# Side-chain changes at a nanobody interface with a bacterial acyl-CoA thioesterase

## The starting interface

The starting design is a 118-residue nanobody (VHH) that sits against strands, loops and a short helical stretch of a bacterial acyl-CoA thioesterase. All structures here are computed, and outcomes reflect how those predicted interfaces are rated, with nothing measured.

Target sequence: MAVSEYRLRRRVQFYETDAAGIVHFSWFFRYMEEAEHALWREAGLSIHPPGAVIGWPRVAASFDFNRALRFEDEFEVRLRIADMTRRIIRYSCLLTKDEEQIATGTMTIACVRKGPTMRAIDIPDEIAKRLRADD

Starting nanobody: EVQLQASGGGLVQPGGSLRLSCAASGIIVSRYSNSWYRQAPGKQREVVATILRDGFTIYQDSVEGRFTISRDMAKNTVYLQMNSLKPEDTAVYFCNAYSYRRGKYDYWGQGTQVTVSS

This is the structural model for those sequences.
Amino acid sequence: MAVSEYRLRRRVQFYETDAAGIVHFSWFFRYMEEAEHALWREAGLSIHPPGAVIGWPRVAASFDFNRALRFEDEFEVRLRIADMTRRIIRYSCLLTKDEEQIATGTMTIACVRKGPTMRAIDIPDEIAKRLRADD
Amino acid sequence: EVQLQASGGGLVQPGGSLRLSCAASGIIVSRYSNSWYRQAPGKQREVVATILRDGFTIYQDSVEGRFTISRDMAKNTVYLQMNSLKPEDTAVYFCNAYSYRRGKYDYWGQGTQVTVSS
């Protein structure tokens, strides 16, 4: 039941491309987030369930871009949990098209209690036990 | 068996620098996420800096830009370089090694006192 990885298959939509005919860089972050949400669903979790008192703000995200994606390209987003601390989850992300590397990325989220000021807290055991960093 | 030995604390004037060291035995520090915590009198222990297994670092807002966490793999030691120290940095500092993979591993060192005072 512990989940460490998810592979999201996608096809580039026209609205994701820019005037140069390639996917605008900002969409890579959205693809990564789609894969994250799917990873949580695979674990039997929702990252934002109704009435949640726990939040998961992004504290860092990055991409290195190697190749462009164009309208109608089919690609895969491979999201992995690279590390977990008591309060932090860090993902690594690899995008490929036909086994060719398109981009690599990272994203780090923190567990917080929602309120007037977001306060960092330990990841609840019920969530932590369903996720696993793989090495 | 597993030991984390924190050292390098002391008395320093505002604006000064200190380097804390956390020497480990019984584990390899790079296989864990490593953190420095601090606890001021009458306050709860709080995380100050964390370095993840891949080297990614996370800092408490109040110390970002002034403190640097790092590791020396050859010495199996985690460091906290503390620059531009302020009176509010006065606390006992603790090092921690944490891993949640096939089980929960949570090791703590003893504290080292940092006092920033004129």

Numbering is sequential along each chain and follows no antibody scheme. CDR2 lies over the target's Asp83, Ile88 and Arg90. CDR3 meets target Thr85 and Arg86 and reaches Ala128 and Lys129, while framework Tyr37 hydrogen-bonds to the same Arg86. Every change is made in the nanobody, on the best design so far, called the working design.

## CDR2 and the target's strands

The first variant changes Asp54 to Glu and Phe56 to Ser. Asp54 forms a salt bridge with target Arg90, and Phe56 rests on target Ala60, Arg90 and Thr108. The modelled interaction gets weaker, and no reliable pose emerges. Serine probably leaves that patch uncovered, though the longer acid may also fit poorly.

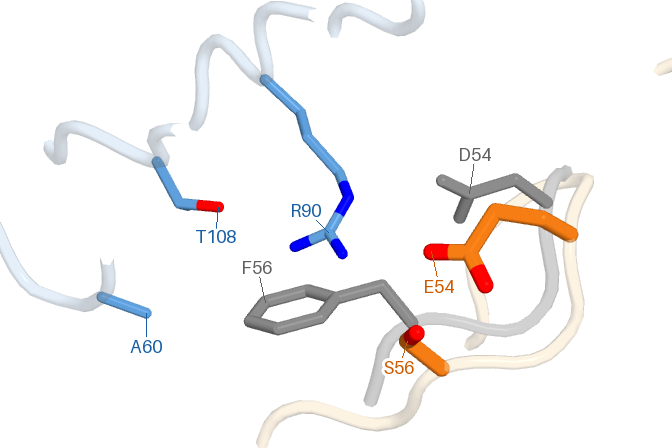
Phe56 to Ser and Asp54 to Glu by target Ala60, Arg90 and Thr108, with old side chains gray, new ones orange and target residues blue. Only one of the repeated predictions is pictured each time, with dashes for its possible hydrogen bonds; the description keeps to bonds found in a majority of the models.

Next come Leu52 to Lys and, in CDR3, Asn96 to Asp. Leu52 lies against target Asp83 and Arg90, whereas Asn96 only grazes target Arg86. Predicted binding weakens, leaving the placement uncertain. A positive charge beside Arg90 may be unwelcome, but the changes cannot be separated.

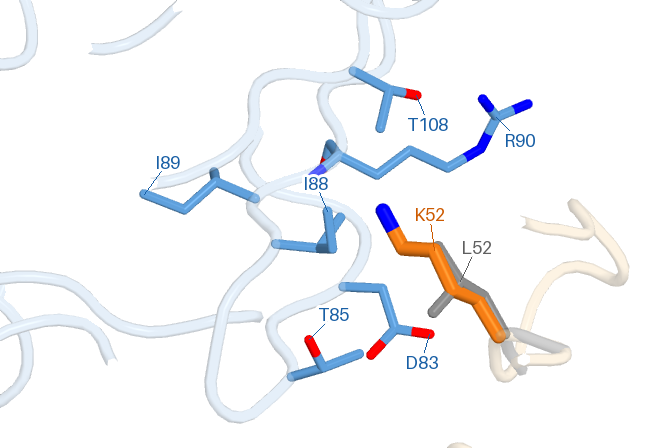
Leu52 to Lys, overlaid on the earlier pose, near target Asp83 and Arg90.

Phe56 to Ser is then paired with Asp106 to Tyr, replacing the ring over target Ala60 and a CDR3 acid that pairs with target Arg86. This weakens the modelled interaction, and no convincing complex forms. Lost packing and lost charge pairing could both contribute.

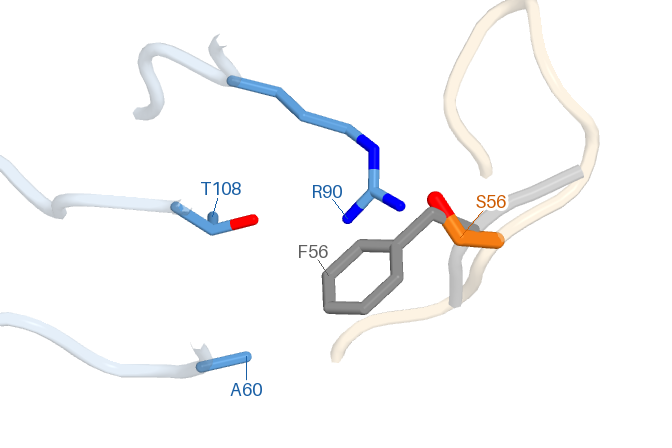
Phe56 to Ser beside target Ala60, Arg90 and Thr108.

Leu52 to Asp and Ile58 to Leu alter the residues touching target Asp83 and Arg90, and target Ile88, respectively. The result is a weaker modelled interaction with no dependable pose. Aspartate could repel Asp83, although the trouble with lysine suggests a broader need for nonpolar packing at 52.

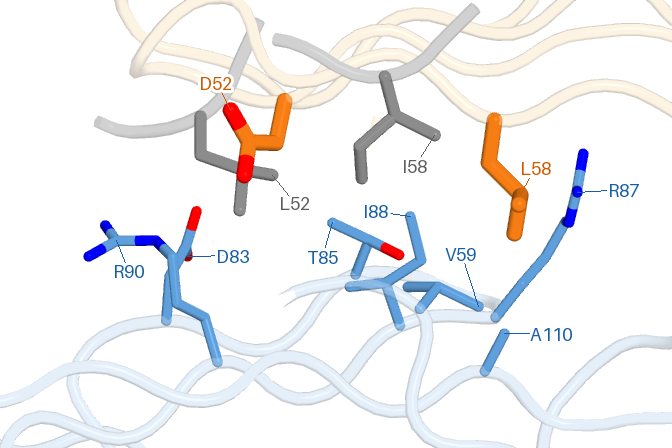
Ile58 to Leu and Leu52 to Asp near target Asp83, Ile88 and Arg90.

## The Arg86 loop and its surroundings

In CDR3, Tyr98 to Glu accompanies Arg101 to Ser. Tyr98 leans on target Thr85 and Arg86, and Arg101 brushes target Arg132, Ala133 and Asp135. The modelled interaction gets much stronger, and both changes enter the working design. Glu98 keeps the Thr85 contact, forms a salt bridge with Arg86 and hydrogen-bonds to its backbone. Ser101 touches Asp135, binder Tyr100 shifts from target Ala128 onto Thr85 and Arg86, and binder Val47 meets target Arg87. Charge complementarity is a likely reason, though Ser101 may share the credit.

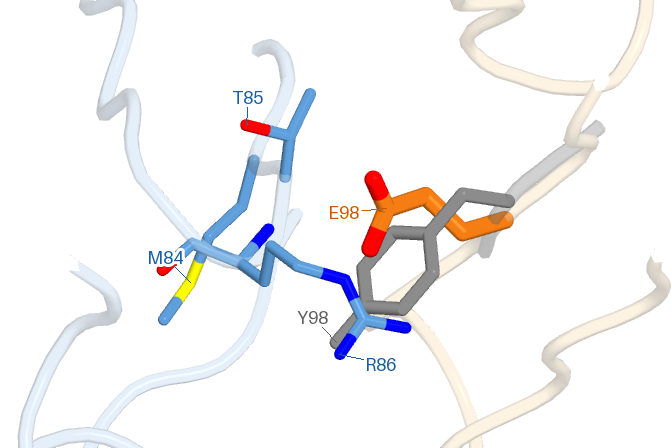
Tyr98 to Glu beside target Met84, Thr85 and Arg86.

Ser33 to Ala removes a CDR1 hydroxyl that bonds to target Asp83, while Ile58 to Phe enlarges the residue on target Ile88. Predicted binding strengthens, and both are carried forward. Ala33 only skims target residues 83 to 85, but Phe58 covers target Val59 as well as Ile88. Broader hydrophobic contact may outweigh the lost hydrogen bond.

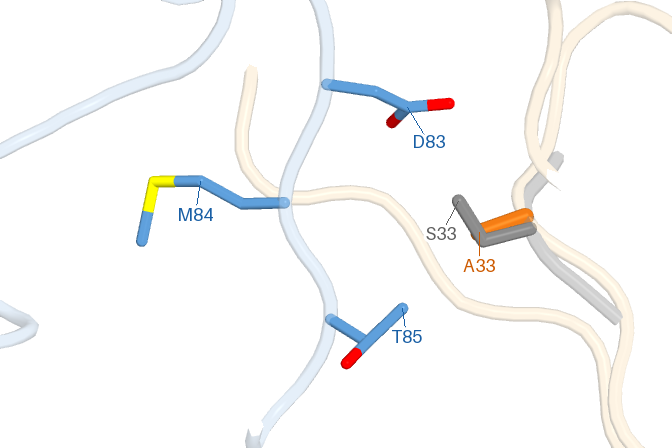
Ser33 to Ala near target Asp83, Met84 and Thr85.

The next variant carries Phe58 to Tyr, over target Val59 and Ile88, and Tyr100 to Ser. Tyr100 now lies along target Met84, Thr85 and Arg86, with a backbone-to-backbone hydrogen bond to target Ala133. The modelled interaction comes out weaker. Tyr58 additionally reaches target Ala110, but Ser100 trades the ring's contacts for a hydrogen bond to target Asp135, which binder Arg102 releases. Lost packing at 100 plausibly outweighs the gains.

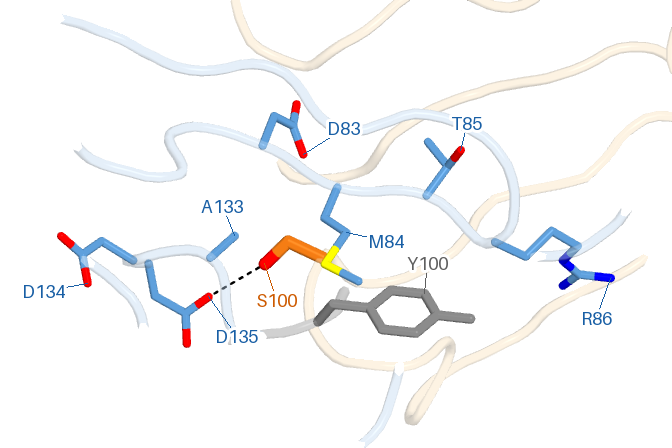
Tyr100 to Ser among target residues 83 to 86 and 133 to 135.

Glu98 to Tyr and Tyr100 to Asn both replace residues engaging target Thr85 and Arg86. The complex is predicted to be weaker. Tyr98 spans target Met84 to Arg86, and Asn100 bonds to the backbone of target Ala128, Leu131 and Ala133. These contacts apparently cannot compensate as Arg86 loses its salt bridge from position 98 and its hydrogen bond from binder Tyr37.

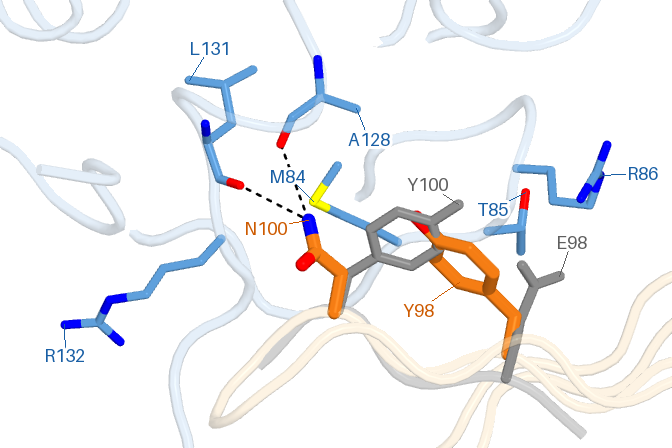
Tyr100 to Asn and Glu98 to Tyr near target Met84, Arg86, Ala128 and Leu131.

Phe58 to Ile and Glu98 to Tyr restore starting residues in place of the ring on target Val59 and Ile88 and the acid at target Arg86. The modelled interaction gets much weaker. Ile58 reaches only Ile88, the salt bridge from 98 disappears, and binder Tyr100 slips back to target Ala128. This supports the value of Phe58 and Glu98 as a pair.

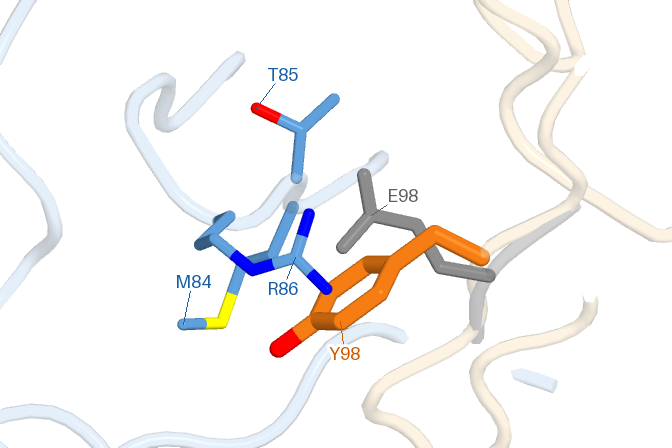
Glu98 to Tyr beside target Met84, Thr85 and Arg86.

## The flanks of the target's 83 to 90 segment

Leu52 to Asn, at target Asp83 and Arg90, is combined with Tyr100 to Ile, along target Met84 to Arg86. Predicted binding falls sharply, with no trustworthy pose. Asparagine is polar and isoleucine lacks a flat ring, so packing may suffer on both flanks.

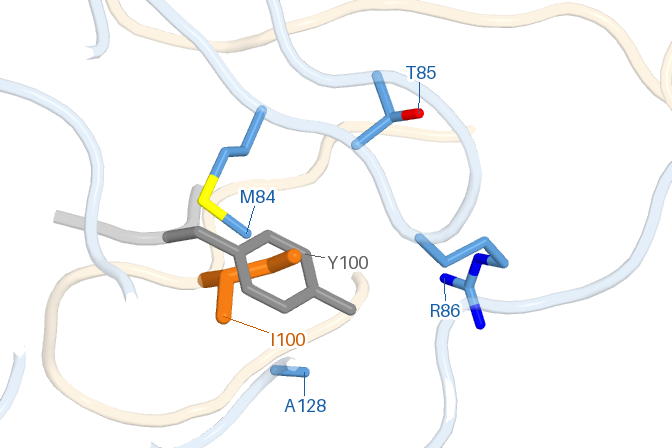
Tyr100 to Ile, overlaid on the earlier pose, near target Met84 to Arg86 and Ala128.

Asp54 to Arg reverses the charge paired with target Arg90, and Tyr100 to His shrinks the ring on target Met84 to Arg86. A far weaker modelled interaction follows, and the nanobody finds no settled position. Repulsion between arginines is a likely factor, with histidine's part unresolved.

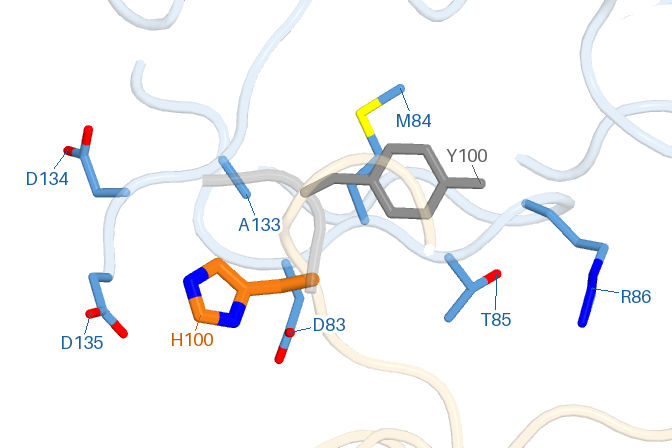
Tyr100 to His among target residues 83 to 86 and 133 to 135.

Asn34 to Thr in CDR1 comes with Thr50 to Gly in CDR2. Asn34 makes no lasting target contact, and Thr50 only grazes target Thr85. The modelled interaction gets stronger, so both join the working design. Neither new residue steadily touches the target, and the contacts do not explain the gain.

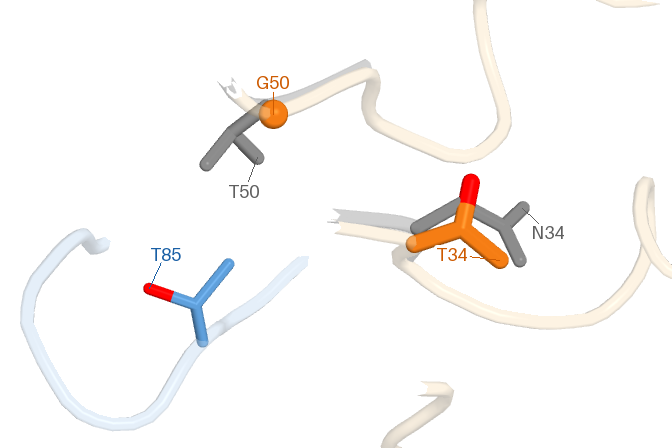
Thr50 to Gly and Asn34 to Thr, shown with target Thr85.

Leu52 to Asn returns, at target Asp83 and Arg90, alongside Phe58 to Leu, whose ring now rests on target Thr85 and Ile88. The predicted interaction weakens greatly and yields no credible pose. Every polar replacement at 52 has gone this way, suggesting a need for nonpolar contact, though each came with another change.

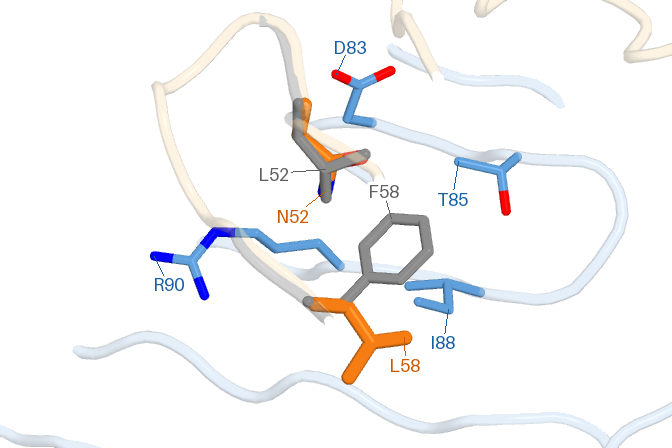
Phe58 to Leu and Leu52 to Asn, overlaid on the earlier pose, near target Asp83, Ile88 and Arg90.

Phe56 to Tyr adds a hydroxyl over target Ala60, Arg90 and Thr108, while Glu98 to Tyr removes an acid from target Arg86. Modelled binding is much weaker. Tyr56 keeps the same partners, but Arg86 loses the salt bridge from 98 and its contacts with binder Tyr37 and Tyr100. Position 98 is the likelier cause, since each return to tyrosine accompanies a decline.

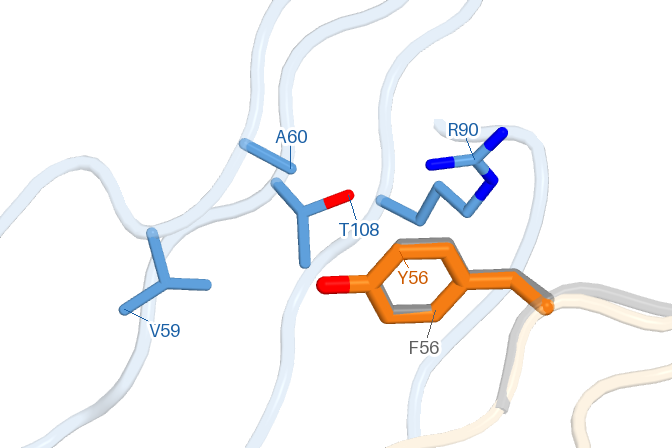
Phe56 to Tyr beside target Val59, Ala60, Arg90 and Thr108.

## CDR3 between Arg86 and the target's C-terminus

Ser101 to Tyr and Arg102 to Ala face the end of the target chain. Ser101 skims target residues 132 to 135, and Arg102, though close to target Arg132, forms a salt bridge and a backbone hydrogen bond with target Asp135. The modelled interaction weakens markedly. Tyr101 touches Asp135, but Ala102 makes no stable contact. The lost ion pair may matter, as may the added bulk at 101.

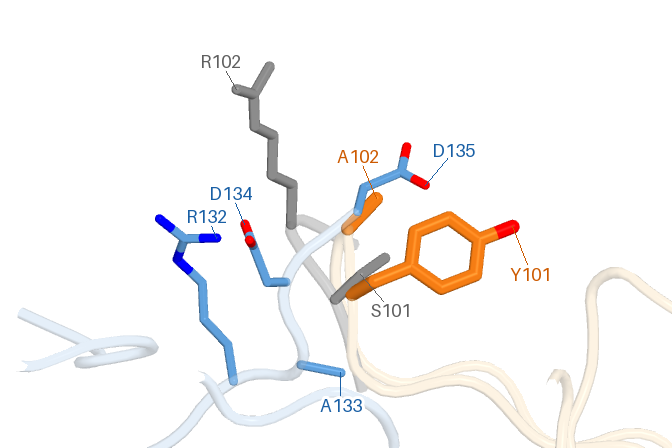
Ser101 to Tyr and Arg102 to Ala by target Arg132 to Asp135.

Tyr100 to Thr and Asp106 to Ser replace the ring along target Met84 to Arg86 and an acid paired with Arg86. Predicted binding is far weaker. Thr100 retains only target Met84 and Ala133, Ser106 offers Arg86 just a hydrogen bond, and binder Tyr37 lets go. The network around Arg86 appears to need both packing and charge.

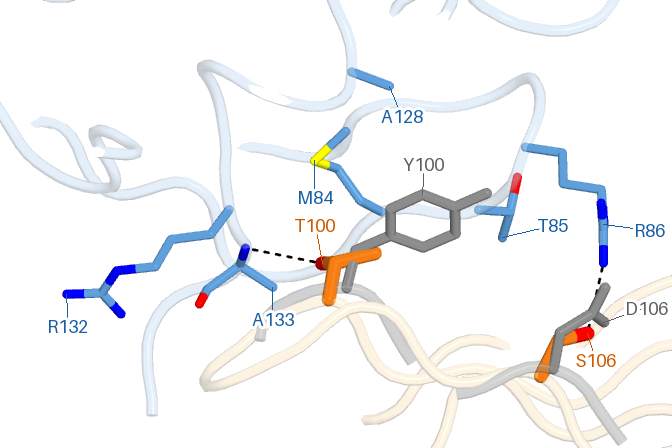
Tyr100 to Thr and Asp106 to Ser near target Met84, Arg86 and Ala133.

Arg102 to Thr and Asp106 to Leu remove the charges paired with target Asp135 and Arg86, respectively. Here the modelled interaction gets weaker. Thr102 has no steady partner, Leu106 hardly reaches Arg86, and binder Glu98 and Tyr37 lose their salt bridge and hydrogen bond to that arginine. Its partners may therefore support one another.

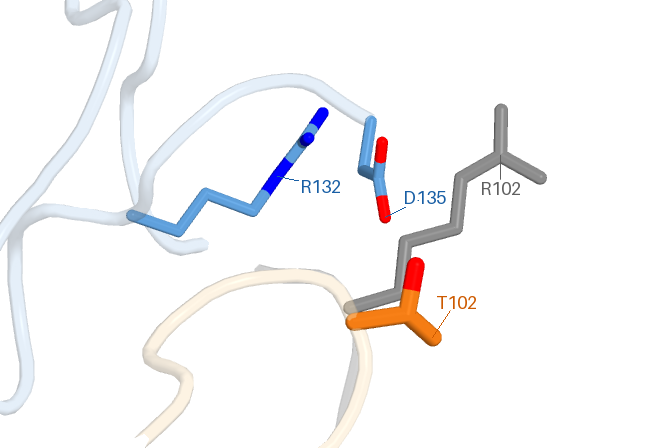
Arg102 to Thr near target Arg132 and Asp135.

Ala33 to Asp, at a position skimming target Asp83 to Thr85, is combined with Tyr100 to Thr, along target Met84 to Arg86. The modelled interaction becomes much weaker, without a well-defined pose. An acid near Asp83 probably adds repulsion to the loss of the ring.

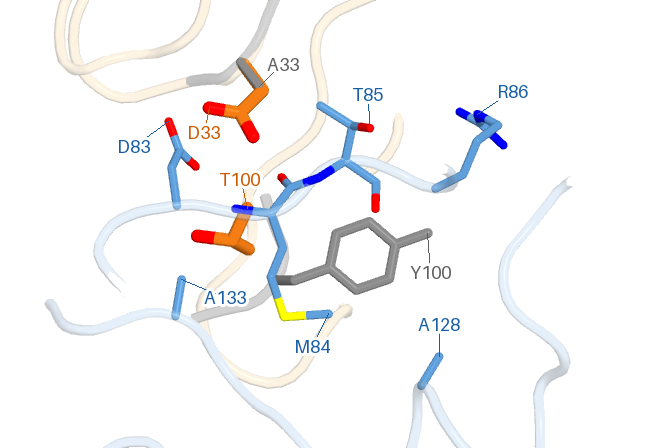
Tyr100 to Thr and Ala33 to Asp, overlaid on the earlier pose, near target Asp83 to Arg86.

## The interface as a whole

The best design carries Ser33 to Ala, Asn34 to Thr, Thr50 to Gly, Ile58 to Phe, Tyr98 to Glu and Arg101 to Ser. Its modelled interaction is much stronger than the starting design's, and its interface is confidently predicted.

Final nanobody: EVQLQASGGGLVQPGGSLRLSCAASGIIVSRYATSWYRQAPGKQREVVAGILRDGFTFYQDSVEGRFTISRDMAKNTVYLQMNSLKPEDTAVYFCNAESYSRGKYDYWGQGTQVTVSS

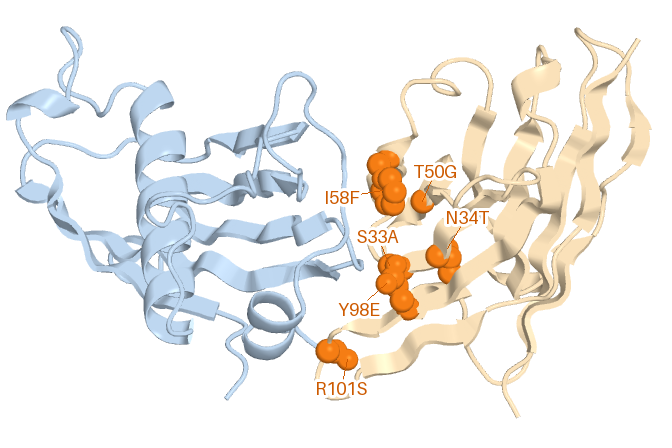
The final complex, with the target pale blue, the binder pale orange and side chains that differ from the start as orange spheres.

The predictions favor a binder that surrounds target Arg86 with acids at 98 and 106, a hydrogen bond from Tyr37 and the ring of Tyr100. Along the strands, they favor nonpolar Leu52 against target Asp83 and Arg90, Asp54 paired with Arg90, and aromatic rings at 56 and 58 over target Ala60 and Ile88. Binder Arg53, never varied, pairs with target Asp83, and Arg102 with target Asp135. Small residues at 33, 50 and 101 and threonine at 34 accompany the gains.

The predictions disfavor polar or charged residues at 52, smaller side chains at 56, 58 or 100, removal of the charges at 98, 102 or 106, and like charges facing target Asp83 or Arg90. Because all changes came in pairs, each single-position preference remains an inference.